# Stepwise changes to a minibinder for a metallo-beta-lactamase domain protein

The target was a metallo-beta-lactamase domain-containing protein from Hyphomicrobiales.

Target sequence: MAFDVDIRIVDEGRPDLRSLVEVTEFFEGEVFSENGLTVSALRVDHPPVTDCFALRFDHPEGTVVFSSDTAYFPPLADFASGADILVHEAMLAAGVDRLVARTGNGARLKEHLLASHTFAEQAGAIAETAGVGRLVLHHLIPADDPEISQADWIAAVRKSWPGALTIASDGLVVEIADDSSG

Starting binder sequence: MKIETNKGEINLEGVSEIFILQPDKKKKRMRLYIFHIKKDATEEELEKLKKEIEEILKDKNVVYFIRYNN

This is the structural model for those sequences.
């Protein structure tokens, strides 16, 4: 099943103009640009899905890039270059082994995960190359293994990324602050 | 379960994640909210998420996008 992305944009303080932009199909490059926000897309590697896109949101108050679901995709580093936040999916090798071991279709699951997702240390490498302000890991594989701690995720990422790091949880708030206007 | 917005409804059925970007030009900051919707979330958990998201979406300057389960 193909992964869908809906983008909804609430008006920028203009009550009589309600700009809810709904985008259901993308082409690479600029998706739209309005109200100080530019949204760009890059096709990523998530077989068998061919319409999977990373998204870059450029706003004067902050630039955020989302990897979407993707295998290790080095071109993403150029796409994310200089962003304040890179939100990247991640899997943990030891966690994948545990997940596969407890799944009835384990061999097929492992084959899919290796072909379509990114290890935490690879996400860290992308963040380092891109020079982002903060790496946020989300869509963790596995998400709920009691034998895997936040420290395990951090240790994997630190093999490649020494910068600011957030491991996402439900209701997470990440803030970009301009230190010069304080 | 559905979330009300100023232009329509967001149907939570099949949704795995909601991302909300909230710029604040006055404070020169951007907030990123990440909501992960567990497949086994209870009705109480979903109602709490709905209220939280609806409150954030009252801000007319936010951008959000939704991911669905495969």
């Amino acid at each position: 099943m193909a992964f869908d992305v809906d983008i909804r944009i609430v008006d920028e303080g203009r009550p009589d103009l309600r700009s809810l932009v709904e985008v259901t199909e993308f082409f690479e490059g600029e998706v739209f640009s309005e109200n100080g926000l530019t949204v760009s897309a890059l096709r990523v590697d998530h077989p068998p899905v061919t319409d999977c896109f990373a998204l870059r949101f450029d706003h004067p108050e902050g630039t955020v890039v989302f990897s979407s679901d993707t295998a290790y995709f080095p071109p993403l580093a150029d796409f994310a270059s200089g962003a304040d936040i890179l939100v990247h999916e991640a899997m943990l090798a030891a966690g994948v082994d545990r997940l596969v071991a407890r799944t009835g279709n384990g061999a097929r699951l492992k084959e899919h995960l290796l072909a379509s997702h990114t290890f935490a240390e690879q996400a860290g490498a992308i963040a380092e190359t891109a020079g982002v302000g903060r790496l946020v890991l989300h869509h963790l594989i596995p998400a709920d293994d009691p034998e895997i701690s936040q420290a395990d995720w951090i240790a994997a990422v630190r093999k490649s990324w020494p910068g600011a790091l957030t491991i996402a949880s439900d209701g997470l708030v990440v803030e970009i602050a301009d230190d010069s206007s304080g | 379960m559905k979330i009300e917005t100023n232009k329509g409804e967001i149907n939570l059925e099949g949704v795995s994640e909601i991302f909300i970007l909230q710029p604040d030009k006055k404070k020169k900051r951007m907030r990123l909210y990440i909501f992960h919707i567990k497949k086994d979330a209870t009705e109480e958990e979903l109602e709490k998420l709905k209220k939280e998201i609806e409150e954030i979406l009252k801000d007319k300057n936010v951008v959000y996008f939704i991911r669905y389960n495969n």

Every structure and every change in binding described here came from a computer model's assessment of each variant, and none was measured.

## Step 1: p.Lys7Gln/p.Phe19Met

Our model estimated that p.Lys7Gln/p.Phe19Met diminished binding. In the starting binder, loop residue Lys7 had rested against target Leu20, and Phe19, on the third strand, had met target Phe66 and His138. The variant could not be placed reliably. Trading a flat ring for a flexible chain may have loosened the aromatic packing, though either replacement could have been responsible. The starting design remained the parent sequence.

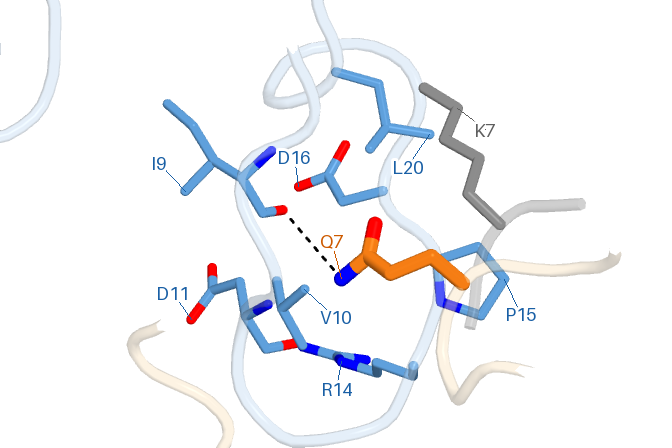
The binder's p.Lys7Gln replacement near target Val10, Arg14, Pro15 and Leu20, with the old side chain gray, the new one orange and target residues blue. These views use one predicted model apiece and draw its polar contacts as dashes; some don't hold up in repeat predictions, and the text doesn't count them.

## Step 2: p.His36Leu/p.Leu49Lys

Taken as a pair, p.His36Leu/p.Leu49Lys appeared to favor binding in the model. On the binder's fourth strand, Leu36 kept the backbone hydrogen bond that histidine had made to target Asp170 and added packing against it. In the helix, Leu49 had lacked a lasting contact, whereas the long, positive Lys49 formed a salt bridge with that same aspartate. Either addition could have helped, and this variant became the parent sequence.

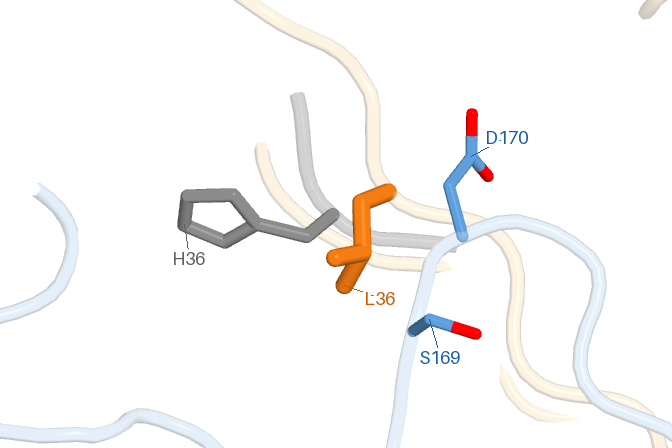
The binder's p.His36Leu replacement beside target Ser169 and Asp170.

## Step 3: p.Leu12Phe/p.Arg29Tyr

In the p.Leu12Phe/p.Arg29Tyr variant, predicted recognition of the target was poorer. Binder loop position 12 made no consistent contact with either side chain. On the fourth strand, Arg29 had lain against target Glu175 and Ala177, forming a salt bridge with the glutamate. Uncharged tyrosine retained only Ala177, and neighboring binder Lys28 lost its backbone bond to target Asp178. This end of the strand may have loosened. Neither replacement was kept.

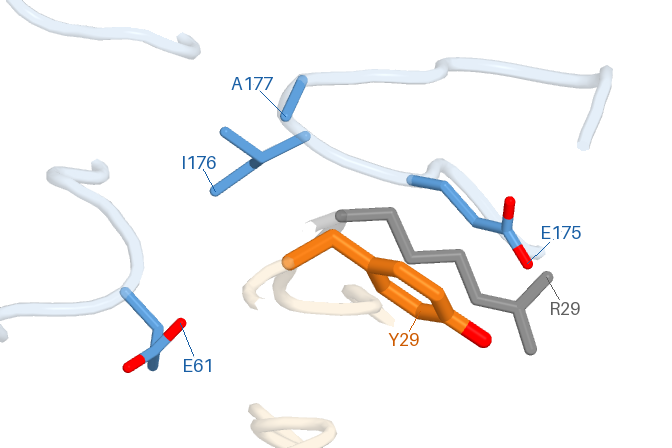
The binder's p.Arg29Tyr replacement near target Glu175, Ile176 and Ala177.

## Step 4: p.Met30Arg/p.Leu36Phe

Our model estimated that p.Met30Arg/p.Leu36Phe sharply diminished binding. Binder Met30 had nestled among target His59, Glu61, Gly62 and Ile176 while bonding to the Ile176 backbone, and binder Leu36 had adjoined target Asp170. No dependable arrangement emerged for the variant. Arginine may have brought charge into a snug space, or phenylalanine too much bulk. The parent sequence stood.

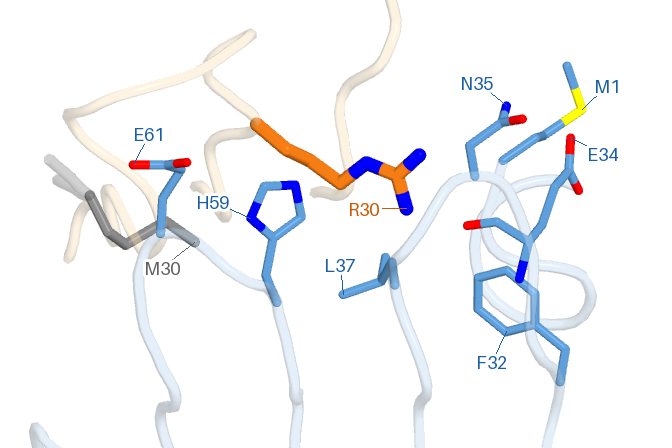
The binder's p.Met30Arg replacement, overlaid on the parent's pose, near target Leu37, His59 and Glu61.

## Step 5: p.Ile10Val/p.Phe35His

Together, p.Ile10Val/p.Phe35His appeared to strongly disfavor modelled binding. Ile10, on the binder's second strand, had no regular target partner, while Phe35, on the fourth, had covered target Gly171. Glycine leaves backbone exposed for a ring to lie on, and the smaller, more polar histidine may have covered it less well. Shortening Ile10 could also have disturbed the binder's fold. The variant's position was uncertain, and it was discarded.

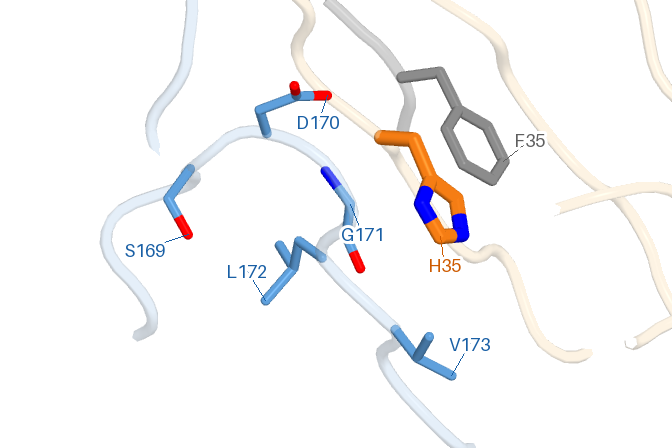
The binder's p.Phe35His replacement, overlaid on the parent's pose, near target Asp170, Gly171 and Leu172.

## Step 6: p.Glu13Met/p.Lys25Tyr

In the p.Glu13Met/p.Lys25Tyr variant, predicted recognition of the target was intact, with little change either way. Both binder positions lay in loops, and position 13 stayed out of steady contact. Lys25 had only grazed target Glu61, whereas tyrosine leaned on Glu61 and His59 and hydrogen-bonded to the latter. Binder Lys28, however, lost its backbone bond to target Asp178, perhaps offsetting the gain. The parent sequence was retained.

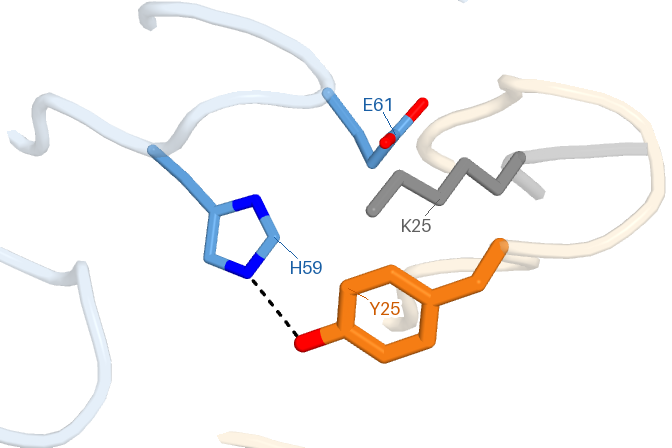
The binder's p.Lys25Tyr replacement beside target His59 and Glu61.

## Step 7: p.Leu32Pro/p.Ile66Gly

Our model estimated that p.Leu32Pro/p.Ile66Gly reduced binding. Binder Leu32, midway along the fourth strand, had touched target Phe66 and Ile85 and paired with the Val174 backbone. Proline touched target Ile85 and Ile176 but lost that pairing, as suits a residue with no amide hydrogen. Backbone bonds from binder Lys28 and Met30 to target Asp178 and Ile176 also vanished, suggesting a fraying strand. On the binder's fifth strand, Gly66 gained a backbone bond to target Asp6 that Ile66 had lacked. The pair was dropped.

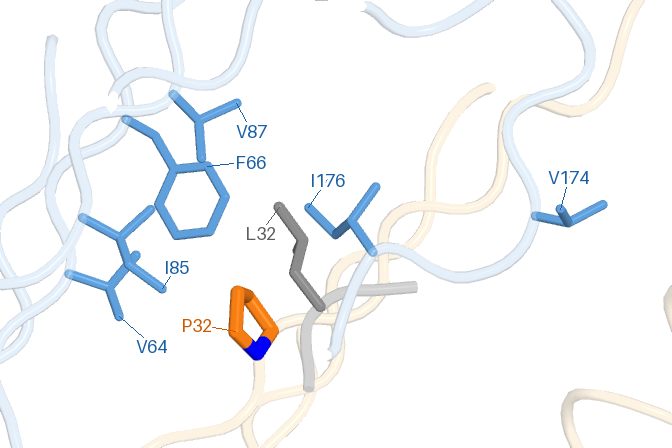
The binder's p.Leu32Pro replacement among target Phe66, Ile85, Val174 and Ile176.

## Step 8: p.Leu32Asn/p.Leu36Ala

In combination, p.Leu32Asn/p.Leu36Ala appeared to heavily disfavor computed binding. The model found no convincing placement. Asparagine offered a polar amide where binder Leu32 had met the nonpolar target residues Phe66 and Ile85, a plausible mismatch. Alanine also removed most of the side chain that binder Leu36 had laid against target Asp170. The parent sequence was unchanged.

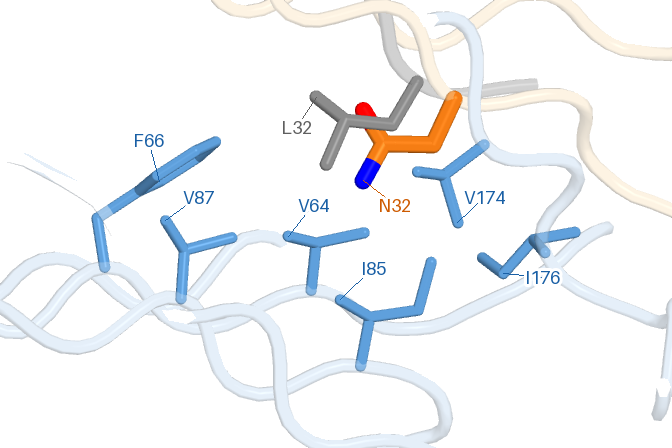
The binder's p.Leu32Asn replacement among target Val64, Phe66, Ile85 and Val174.

## Step 9: p.Leu32Gln/p.Ile34Pro

In the p.Leu32Gln/p.Ile34Pro variant, predicted recognition of the target was much poorer. Binder Ile34 had made backbone bonds with target Gly171 and Leu172 and packed against the leucine. Proline could have interrupted this pairing, while glutamine again put a polar group in the greasy site of binder Leu32. Without a trustworthy structure, both explanations remained inferences. Neither replacement went forward.

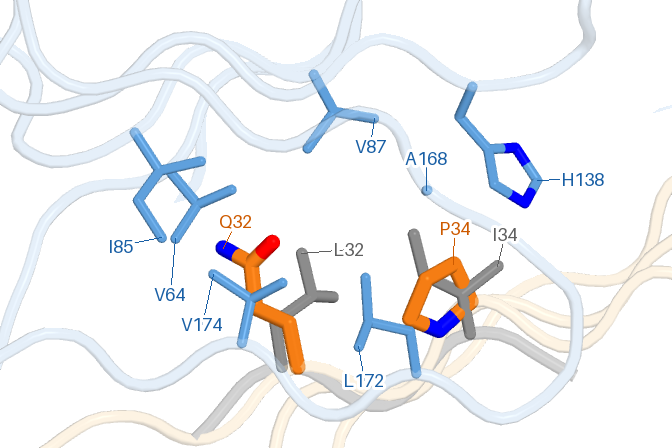
The binder's p.Leu32Gln/p.Ile34Pro replacements near target Ile85, His138, Leu172 and Val174.

## Step 10: p.Glu13Asn/p.Pro23Tyr

Our model estimated that p.Glu13Asn/p.Pro23Tyr greatly boosted binding. Binder position 13 still had no stable contact. On the third strand, Pro23 had touched target His59 and Glu61, whereas the larger tyrosine kept His59 and reached nonpolar Phe3 and Leu37. Binder Met30 exchanged target His59 for Val64. The ring's reach, along with a restored backbone amide, offered the likelier explanation, although tyrosine was not tested alone. Both replacements entered the parent sequence.

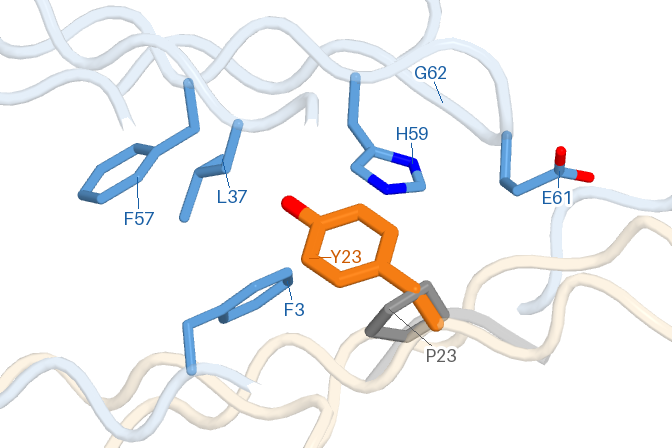
The binder's p.Pro23Tyr replacement near target Phe3, Leu37, His59 and Glu61.

## Step 11: p.Leu36His/p.Lys49Leu

Taken together, p.Leu36His/p.Lys49Leu appeared to strongly disfavor binding in the model. This reversed step 2, removing binder Leu36, which had packed against target Ser169 and Asp170, and binder Lys49, which had supplied the salt bridge to Asp170. The variant had no well-defined placement, suggesting that this region still mattered with binder Tyr23 present. The parent sequence stayed.

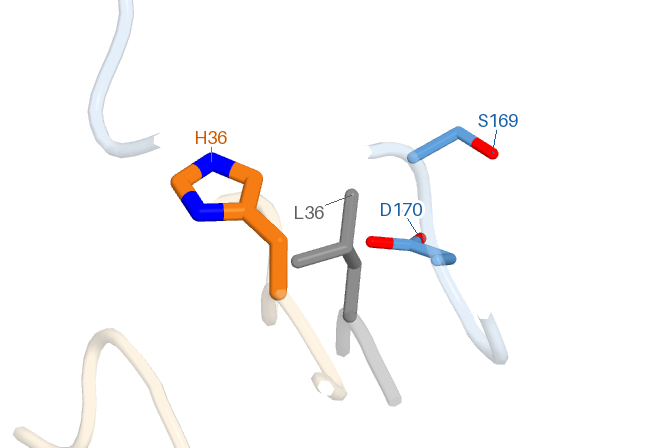
The binder's p.Leu36His replacement beside target Ser169 and Asp170.

## Step 12: p.Tyr23Leu/p.Tyr64Phe

In the p.Tyr23Leu/p.Tyr64Phe variant, predicted recognition of the target was far poorer. Binder Leu23 kept target His59 but no longer reached Phe3 or Leu37, consistent with a benefit from the larger ring. On the fifth strand, binder Tyr64 had paired with the backbone of target Val5 and Ile7, whereas Phe64, lacking only a hydroxyl, paired with Arg8. That pairing also occurred with tyrosine in other designs, so it was an uncertain explanation. Both tyrosines were retained.

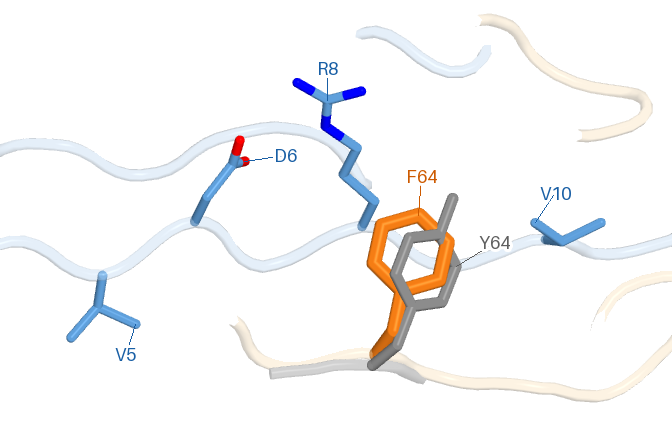
The binder's p.Tyr64Phe replacement near target Val5, Asp6, Arg8 and Val10.

## Step 13: p.Asn11Glu/p.Leu36Asp

Our model estimated that p.Asn11Glu/p.Leu36Asp boosted binding. Position 11, on the binder's second strand, had no persistent contact before or after. Binder Asp36 gave up leucine's packing on target Ser169 and Asp170, kept the backbone bond to Asp170, and gained a hydrogen bond to target His138, while binder Glu17 lost its own. The new aspartate sat close to the like charge of Asp170, a repulsion that binder Lys49 may have softened. The contacts only partly explained the gain. This variant became the parent sequence.

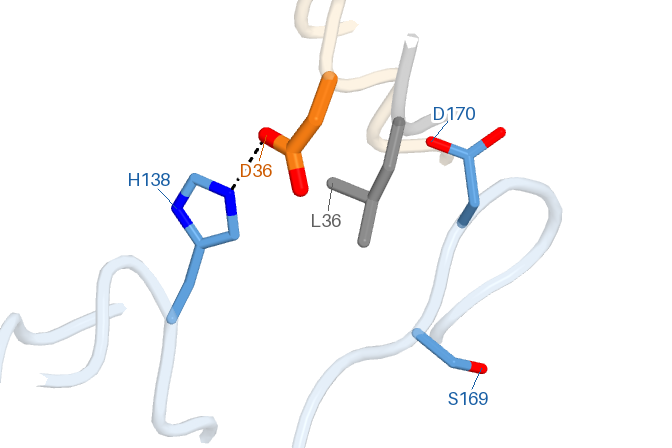
The binder's p.Leu36Asp replacement near target His138, Ser169 and Asp170.

## Step 14: p.Arg29Tyr/p.Met30Phe

As a pair, p.Arg29Tyr/p.Met30Phe appeared to markedly disfavor predicted binding. Binder Tyr29 kept arginine's packing on target Glu175 and Ala177 and added a hydrogen bond to Glu175. Binder Phe30 preserved most of methionine's contacts but touched target His59 instead of Val64. As in step 3, Tyr29 coincided with loss of the backbone bond between binder Lys28 and target Asp178. Two rigid rings may have fitted poorly, but these modest shifts hardly explained so large a drop. The pair was rejected.

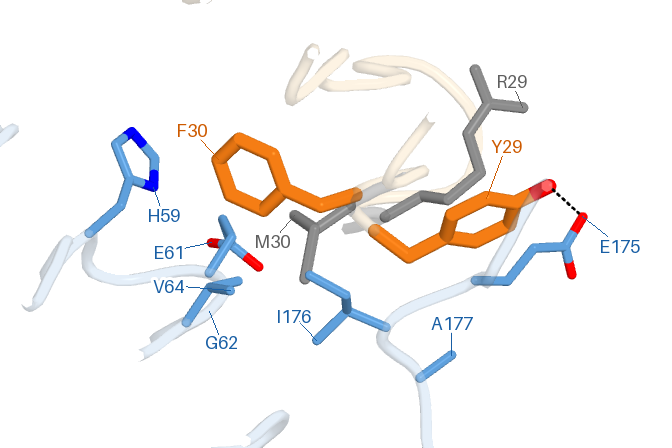
The binder's p.Arg29Tyr/p.Met30Phe replacements near target His59, Val64, Glu175 and Ile176.

## Step 15: p.Arg31Lys/p.Asn61Leu

In the p.Arg31Lys/p.Asn61Leu variant, modelled recognition of the target was poorer. On the binder's fourth strand, Arg31 had packed against target Leu172 and formed a salt bridge with Glu175. Lysine merely touched Glu175, suggesting that arginine's longer reach and broad charged tip mattered. Binder loop position 61 only brushed the target with either side chain. The parent sequence was kept.

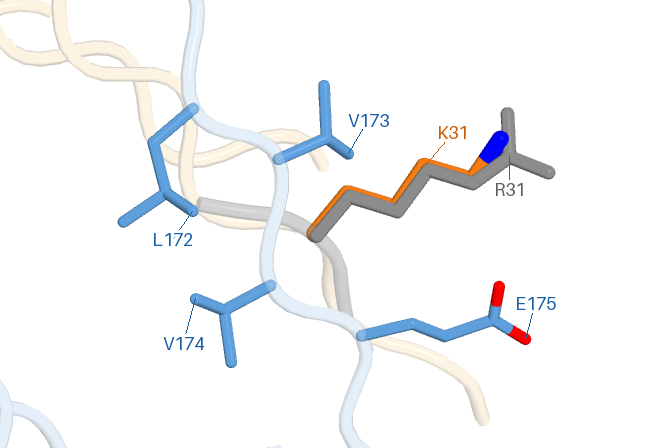
The binder's p.Arg31Lys replacement near target Leu172, Val173 and Glu175.

## Step 16: p.Glu9Gln/p.Arg67Lys

Our model estimated that p.Glu9Gln/p.Arg67Lys did not appreciably change binding. On the binder's second strand, Gln9 lost the backbone hydrogen bond that Glu9 had made to target Arg8. On the fifth, Lys67 preserved arginine's salt bridge with target Asp69, so either positive side chain seemed adequate there. The parent sequence was left as it was.

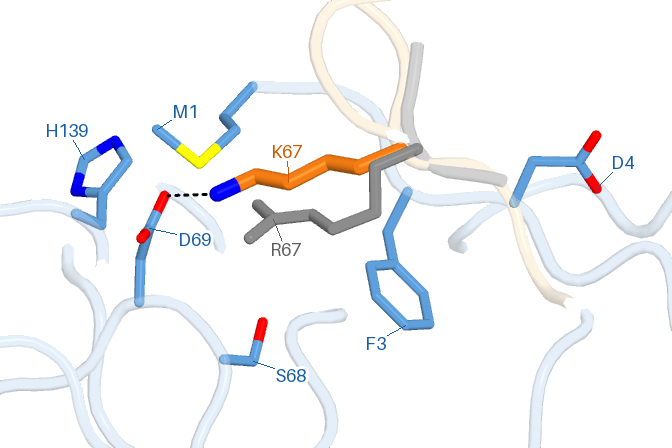
The binder's p.Arg67Lys replacement near target Phe3, Ser68 and Asp69.

## The resulting design

The best design came from step 13 and carried p.Asn11Glu/p.Glu13Asn/p.Pro23Tyr/p.His36Asp/p.Leu49Lys. It was predicted to bind far better than the starting binder, with a confidently modelled interface.

Final binder sequence: MKIETNKGEIELNGVSEIFILQYDKKKKRMRLYIFDIKKDATEEELEKKKKEIEEILKDKNVVYFIRYNN

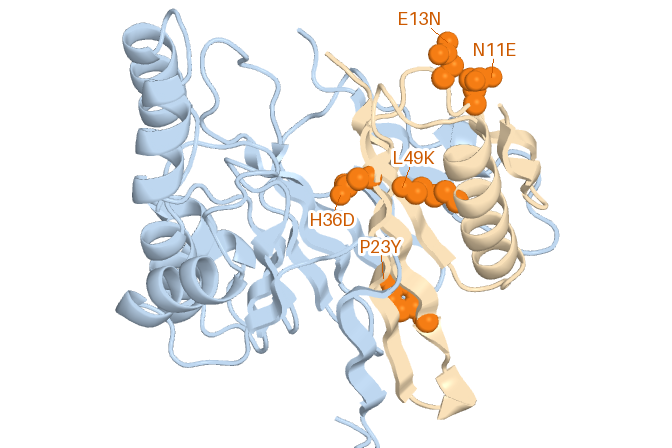
The whole final complex, with the target pale blue, the binder pale orange and side chains differing from the start as orange spheres.

## What the predictions favored for this target

The predictions favored two binder strands pairing backbone to backbone with the target: the fourth along target Gly171 to Asp178, and the fifth along Asp6 to Val10. Nonpolar binder residues Phe19, Leu21, Leu32, Val63 and Phe65 covered a patch around target Phe57 and Phe66. Flexible Met30 fitted against target Val64 and Ile176, and Phe35 covered Gly171. Tyrosine was preferred at binder position 23, although in the final model it met target His59 and Glu61 rather than Phe3 and Leu37.

Around this core, the predictions favored binder Arg29 and Arg31 beside target Glu175, Lys49 opposite Asp170, Asp36 within hydrogen-bonding reach of His138, and either positive side chain at position 67 facing Asp69.

Variants with proline at binder positions 32 or 34, polar groups at 32, arginine or phenylalanine at 30, tyrosine at 29, lysine at 31 or histidine at 35 all fared worse in the model. Since every replacement came with a partner, these were cautions about single positions rather than proven effects.